# A nanobody against a YchJ family protein

A surface that mixes oily and charged side chains poses a chemical problem: a binder must cover the nonpolar parts without stripping polar groups of water and leaving them unpartnered. The target here, a YchJ family protein from Actinomycetes, offered such a surface to a 123-residue nanobody. All structures and binding effects described below were computed, and none was measured.

Target sequence: MPATTAEALMRSRFTAYVLGDEDHLFRSWHPRTRPPGPYCHPGTRWTRLEIHEVVEAGAPTGAGLPGPGEAIVDFTAHCTTSDMRGRPVGDALHERSLFRRRGGRWVYVEAVGDDSRGRRG

Starting nanobody: QVQLQESGGGLVQAGGSLRLSCTTSGLVSSIRELSWFRQAPGEEREFVGAIYLLGGSTDYADSVKGRFTISRDNAKNTFYLQMNSLKTEDTAVYYCAARAMGPSFGIPGSDYWGQGTQVTVSS

Folding the sequences together gives this model.
């Protein structure tokens, strides 16, 4: 079932990371920016998604806002991973993610505005 | 990529003090855990202590609690092990290590190790 909003797609992609659903991640990723798989890592258990902001187009000329058929979702995803001795520790990933409407459905494109952590969505 | 370089090792008399330094470079904003391990000849590498950068908590091996202290100077990207009341049993090569977060959801974090610095405690 295709997501009707960028937020709904982000939530479904988070669930895909929780469940190890590689196919959903592949199909919902823009082909230009999609990395080779795999996307899910068993050493990290994603536990909670916190959406801070969803920004949808307006089409402001030259602004940092998304264009028509685009949206930005600003979120923090929480996880459990391990330390160097194998003990469980909590961590979190913060990202602003660009989504684009393509052929009647939303797809994830890429992280935006993040130059400090080397991350991508 | 994260690179780690230890310094400050050397020869010290029992009861003395020494401060080790570990300078971090590369993608340092990805680091989640900084730690010290040590290895004496013929023994397995053992944990000495760690600082967890989310929250700032520290943990130490029982054999060094109360004698060793980990601290950071974020402006210098440098992480320290202050070793006091040294014993001959503390003689080892000391390694700094880092665990870094992966760059995205689907990419696991990586561990990085320095080359080690020798500490020799004489009686």

Residues are numbered sequentially along each chain, without an antibody numbering scheme.

In the starting model, Phe105 of the binder's CDR3 loop sat in a hydrophobic pocket of the target. Binder residues Glu33, Phe37, Ala97, Arg99, Asp111 and Trp113 surrounded target Met84, while binder Tyr52 and Asp59 made polar contacts with target Arg85 and Arg87. Each variant was made from the best design so far and compared with it.

## CDR3 and its neighbors on the target

The first variant carried G109F, at a CDR3 glycine with no steady target contact. The edit was predicted to leave binding about unchanged and was not kept. The new ring rested against target Thr81, a contact that apparently added little.

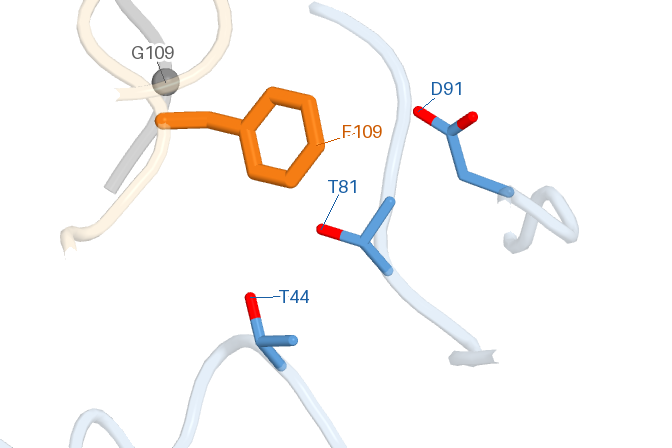
G109F near target Thr44, Thr81 and Asp91, with the old side chain in gray, the new one in orange and target residues in blue. In every panel, a dashed line is a polar contact in that particular model; the text goes by what most predictions agree on, which may be fewer bonds.

A97M lengthened a CDR3 alanine that touched target Met84. Predicted affinity was compromised, and the alanine stayed. Methionine still reached Met84, but hydrogen bonds from binder Tyr52 to target Arg85 and from binder Arg99 to target Ser82 disappeared. The larger side chain probably crowded an already occupied space.

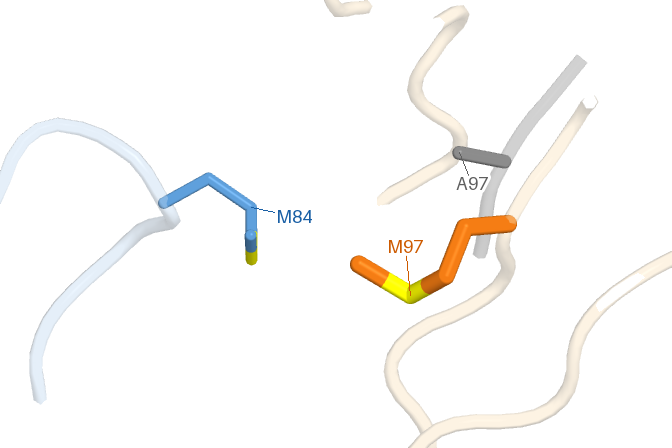
A97M beside target Met84.

G106D replaced a CDR3 glycine that only grazed target Tyr17, Pro38, Tyr39 and His41. The modelled complex was far tighter, and this variant became the best design so far. Aspartate lay against target Trp29 and Tyr39, and its backbone formed a hydrogen bond with His41. No salt bridge appeared, so the gain plausibly came from closer packing and a better anchored loop.

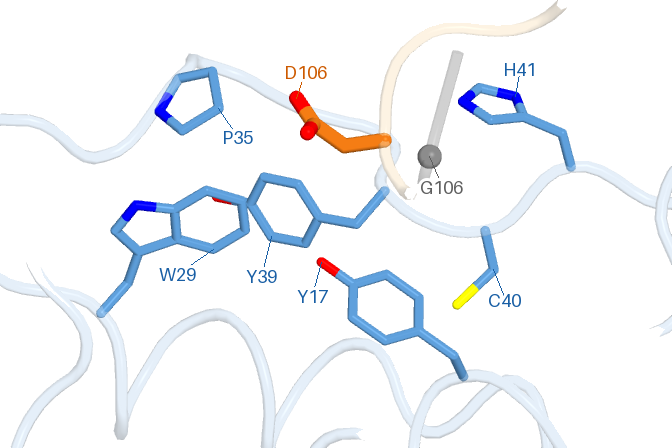
G106D among target Tyr17, Trp29, Tyr39 and His41.

The next variant combined S104T and G109P in CDR3. Ser104 had brushed target Leu93 and Glu95, while Gly109 had no steady partner. The pair seemed to favor complex formation in the prediction, and both edits were carried forward. Thr104 added a faint contact with target Ala111, and Pro109 lightly touched target Thr44 and Thr81. Such weak contacts explain little. Both residues restrict the backbone and may have steadied the loop, but neither can be credited alone.

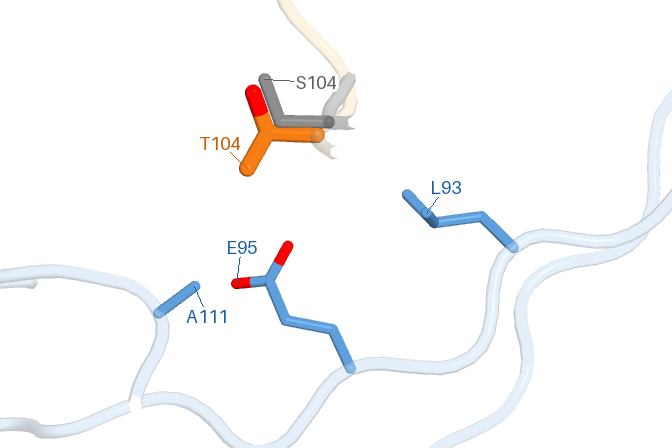
S104T near target Leu93, Glu95 and Ala111.

## The target strand and loop from Thr81 to Leu93

Y52L in CDR2 was paired with A100V in CDR3. Tyr52 had hydrogen bonds to target Asp83 and Arg85, whereas Ala100 had no steady contact. Essentially no effect on affinity was expected, and neither edit was kept. Leu52 merely skimmed target Asp83 and Val89, and Val100 found no partner. The tyrosine's hydrogen bonds therefore looked dispensable, unless the valine compensated indirectly.

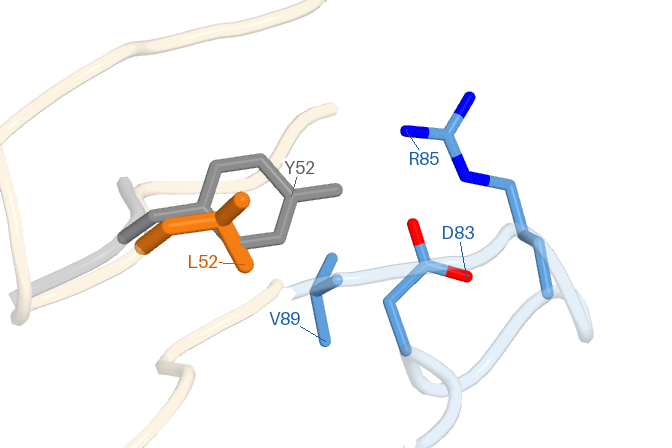
Y52L near target Asp83, Arg85 and Val89.

M101W altered a CDR3 methionine lying along target Asp91, Ala92 and Leu93. Its computed affinity came out far behind, so methionine was retained. Tryptophan touched target Cys79 and Thr81 and formed a hydrogen bond to Asp91, but it left Ala92 and Leu93, and binder Arg32 lost its packing against Asp91. The rigid ring probably could not follow the strand as a flexible chain did.

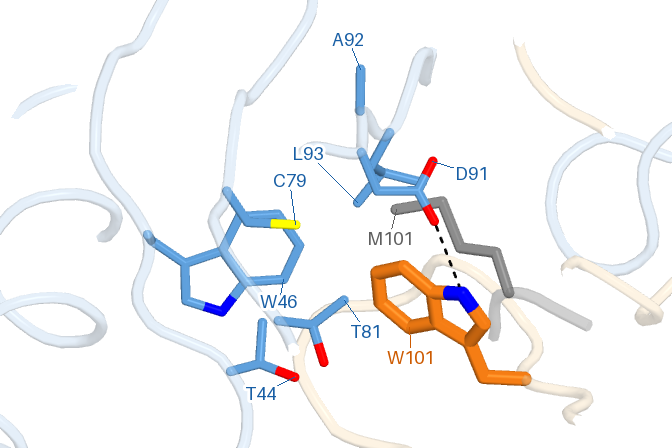
M101W with target Cys79, Thr81, Asp91, Ala92 and Leu93.

D59M and P108Q were introduced together. Asp59 in CDR2 formed salt bridges with target Arg85 and Arg87, and Pro108 in CDR3 leaned on target His41. The pair was predicted to weaken binding greatly and was dropped. Gln108 still touched His41, but Met59 offered only packing against Arg87, and binder Tyr52 lost its hydrogen bond to Arg85. Removing the arginines' counter-charge is the likelier cause, although the two edits were not separated.

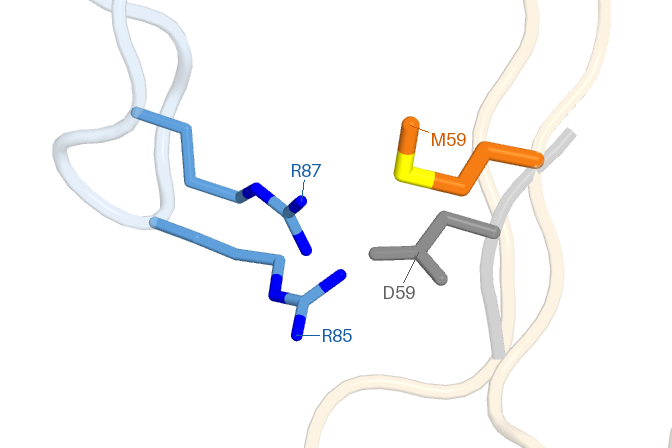
D59M beside target Arg85 and Arg87.

Another variant joined S35A in CDR1 with G102R in CDR3. Ser35 had made glancing contact with target Met84, and Gly102 with target Leu93. Predicted affinity was severely compromised, and both edits were discarded. Ala35 behaved much like serine, while Arg102 found no steady partner. Binder Arg99 lost its packing with target Asp83, and binder Met101 with Leu93. Replacing the glycine may have distorted CDR3, though S35A could have contributed.

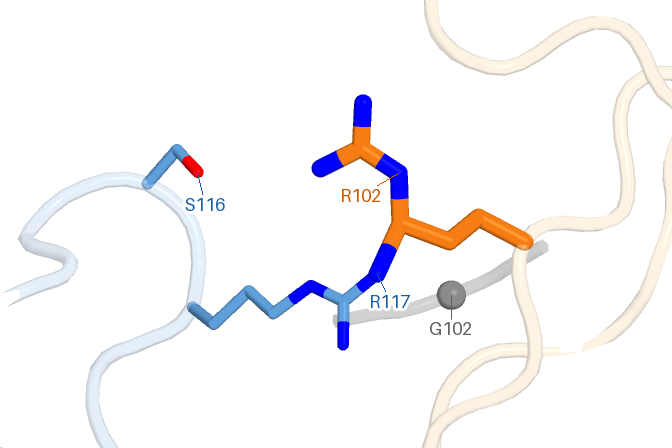
G102R near target Ser116 and Arg117.

P109L exchanged the CDR3 proline that lightly touched target Thr44 and Thr81. The modelled complex was about as tight as with the best design so far, so proline stayed. Leucine settled against Thr81, as phenylalanine had, again without evident benefit. Its tolerance also suggested that the proline ring was not essential.

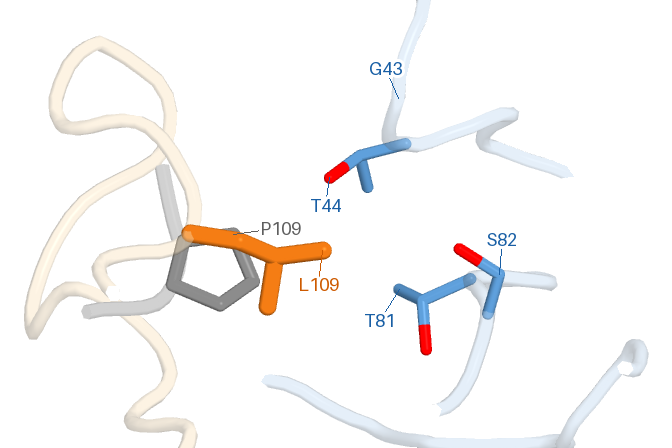
P109L near target Thr44, Thr81 and Ser82.

## The hydrophobic pocket and the Met84 loop

F105M changed the CDR3 residue enclosed by target Met10, Phe14, Tyr17, Trp46, Phe75, Ala77 and Leu93. The edit was computed to favor complex formation and was carried forward. Methionine kept all those contacts except Met10, and neighboring binder Asp106 gained packing against Tyr17. A flexible thioether suits aromatic walls, and it may have let the loop seat more comfortably.

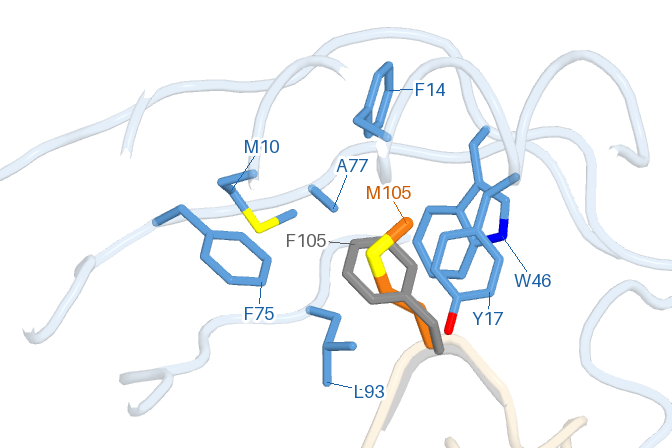
F105M among target Met10, Phe14, Tyr17, Trp46, Phe75, Ala77 and Leu93.

R99I removed a CDR3 arginine that touched target Asp83 and Met84 and made hydrogen bonds to Ser82 and the Asp83 backbone. Little effect on affinity was expected, and the edit was not adopted. Isoleucine preserved the packing without the hydrogen bonds, while binder Met101 lost contact with target Ala92. Covering this surface apparently mattered more than bonding to it.

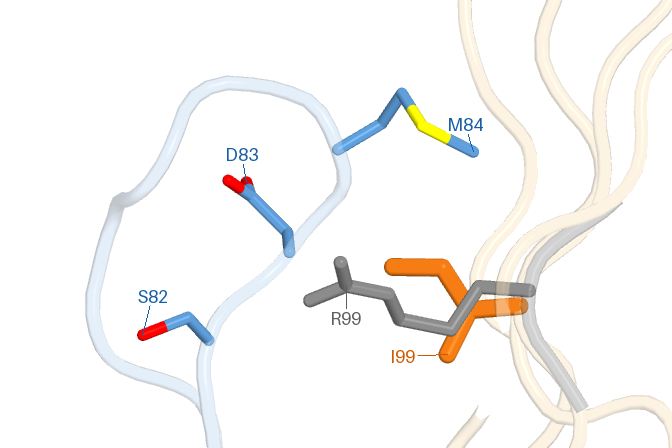
R99I beside target Ser82, Asp83 and Met84.

M105H returned to the pocket, where the binder's methionine touched target Phe14, Tyr17, Trp46, Phe75, Ala77 and Leu93. In predicted affinity this variant fell far behind, and methionine remained. Histidine made hydrogen bonds to target Tyr17 and Glu95 and touched Tyr108, but abandoned Phe14, Phe75, Ala77 and Leu93. Binder Asp106 also lost its packing with target Tyr17 and Tyr39. The new polar contacts probably could not repay leaving much of the pocket unfilled.

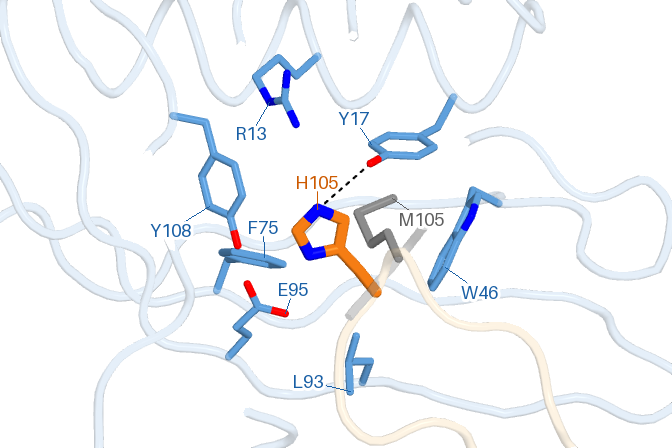
M105H with target Tyr17, Trp46, Phe75, Leu93, Glu95 and Tyr108.

S35R enlarged the CDR1 serine at the edge of target Met84. It was predicted to weaken binding sharply and was not kept. Arginine pressed against Met84 and brought positive charge close to target Arg85. Binder Tyr52 lost hydrogen bonds to target Asp83 and Arg85, and binder Arg99 lost one to Ser82. Because other variants had tolerated losing those bonds, repulsion and crowding seem the better explanation.

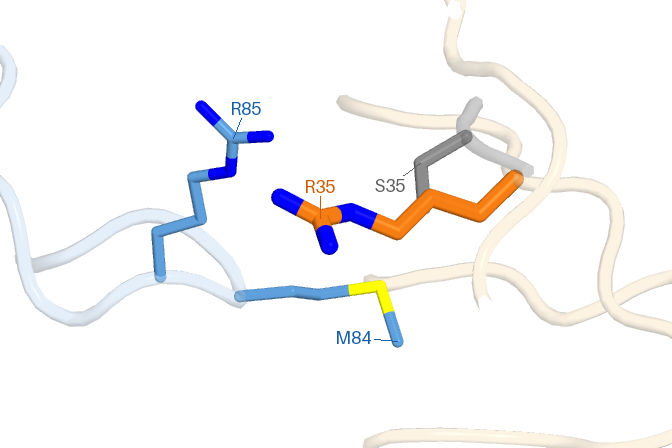
S35R beside target Met84 and Arg85.

## Around target Asp91 and His41

R32L replaced a CDR1 arginine that formed a salt bridge with target Asp91 and a hydrogen bond to the Ala92 backbone. Predicted affinity was essentially unaltered, and arginine stayed. Leucine still touched Asp91, while binder Arg99 gave up its hydrogen bonds to target Ser82 and Asp83, bonded to Thr81 and took over the salt bridge. That exchange may have masked the loss.

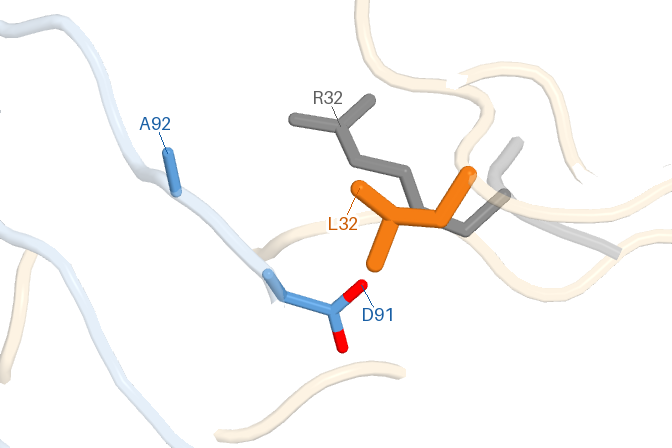
R32L near target Asp91 and Ala92.

L54I changed the branching of a CDR2 leucine resting on target Asp91. The modelled complex was about as stable as before, and the edit was set aside. Isoleucine made only slight contact with Asp91, suggesting that this packing contributed little.

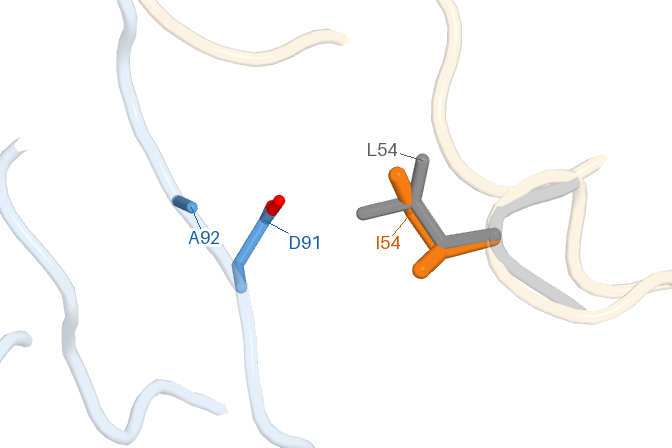
L54I near target Asp91 and Ala92.

P108N and D111N altered CDR3 residues that touched target His41 and Met84, respectively. Together they seemed to leave predicted complex formation unaffected, and neither was kept. Both asparagines maintained those contacts. Binder Arg99 again replaced Arg32 as the salt-bridge partner of target Asp91, giving up hydrogen bonds to Ser82 and the Asp83 backbone. Tolerance of asparagine at 108 also pointed, indirectly, to D59M as the cause of the earlier loss with P108Q.

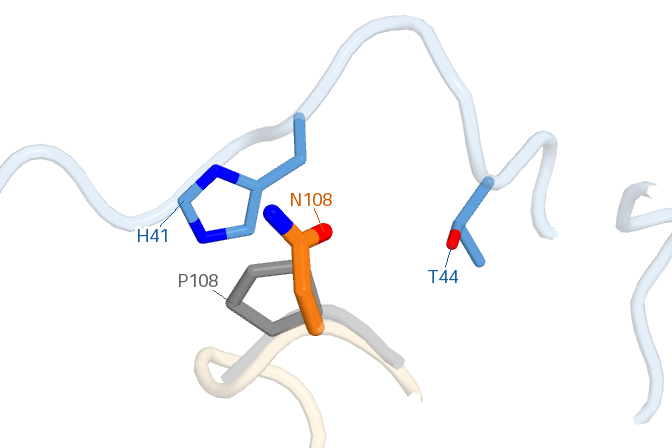
P108N near target His41 and Thr44.

## What the target asks of a binder

The best design overall carried S104T, F105M, G106D and G109P, all in CDR3. It was predicted to bind far better than the starting nanobody, and its interface was modelled with confidence.

Final nanobody: QVQLQESGGGLVQAGGSLRLSCTTSGLVSSIRELSWFRQAPGEEREFVGAIYLLGGSTDYADSVKGRFTISRDNAKNTFYLQMNSLKTEDTAVYYCAARAMGPTMDIPPSDYWGQGTQVTVSS

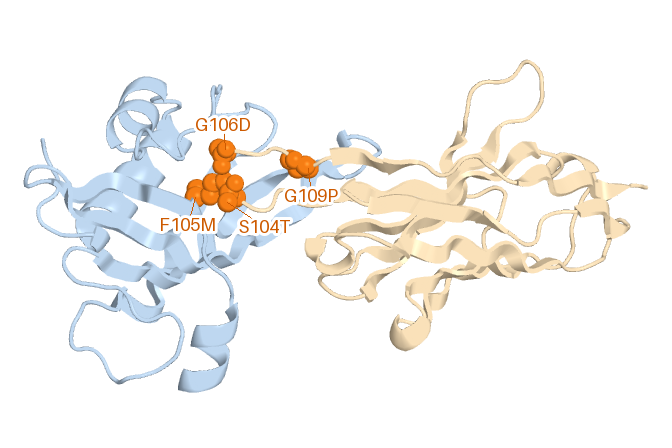
The whole final complex, with the target in pale blue, the binder in pale orange and side chains that differ from the start as orange spheres.

The predictions favored a nonpolar side chain at binder position 105 to fill the target's aromatic pocket, with methionine ahead of phenylalanine and histidine strongly disfavored. Beside it, they favored aspartate at 106, against target Trp29 and Tyr39. Flexible methionine suited position 101, along target Asp91 to Leu93. Thr104 and Pro109 were favored as a pair, and edits made in combination gave more tentative support for keeping Gly102 and an acidic residue at 59, opposite target Arg85 and Arg87.

Around target Met84, the predictions favored small residues at binder positions 35 and 97. Binder positions 32, 52, 54, 99, 108, 109 and 111 tolerated at least one substitution without a clear gain. The changes to avoid were added bulk at 97 or 101, positive charge near target Arg85, and hydrogen bonds gained at the expense of hydrophobic packing.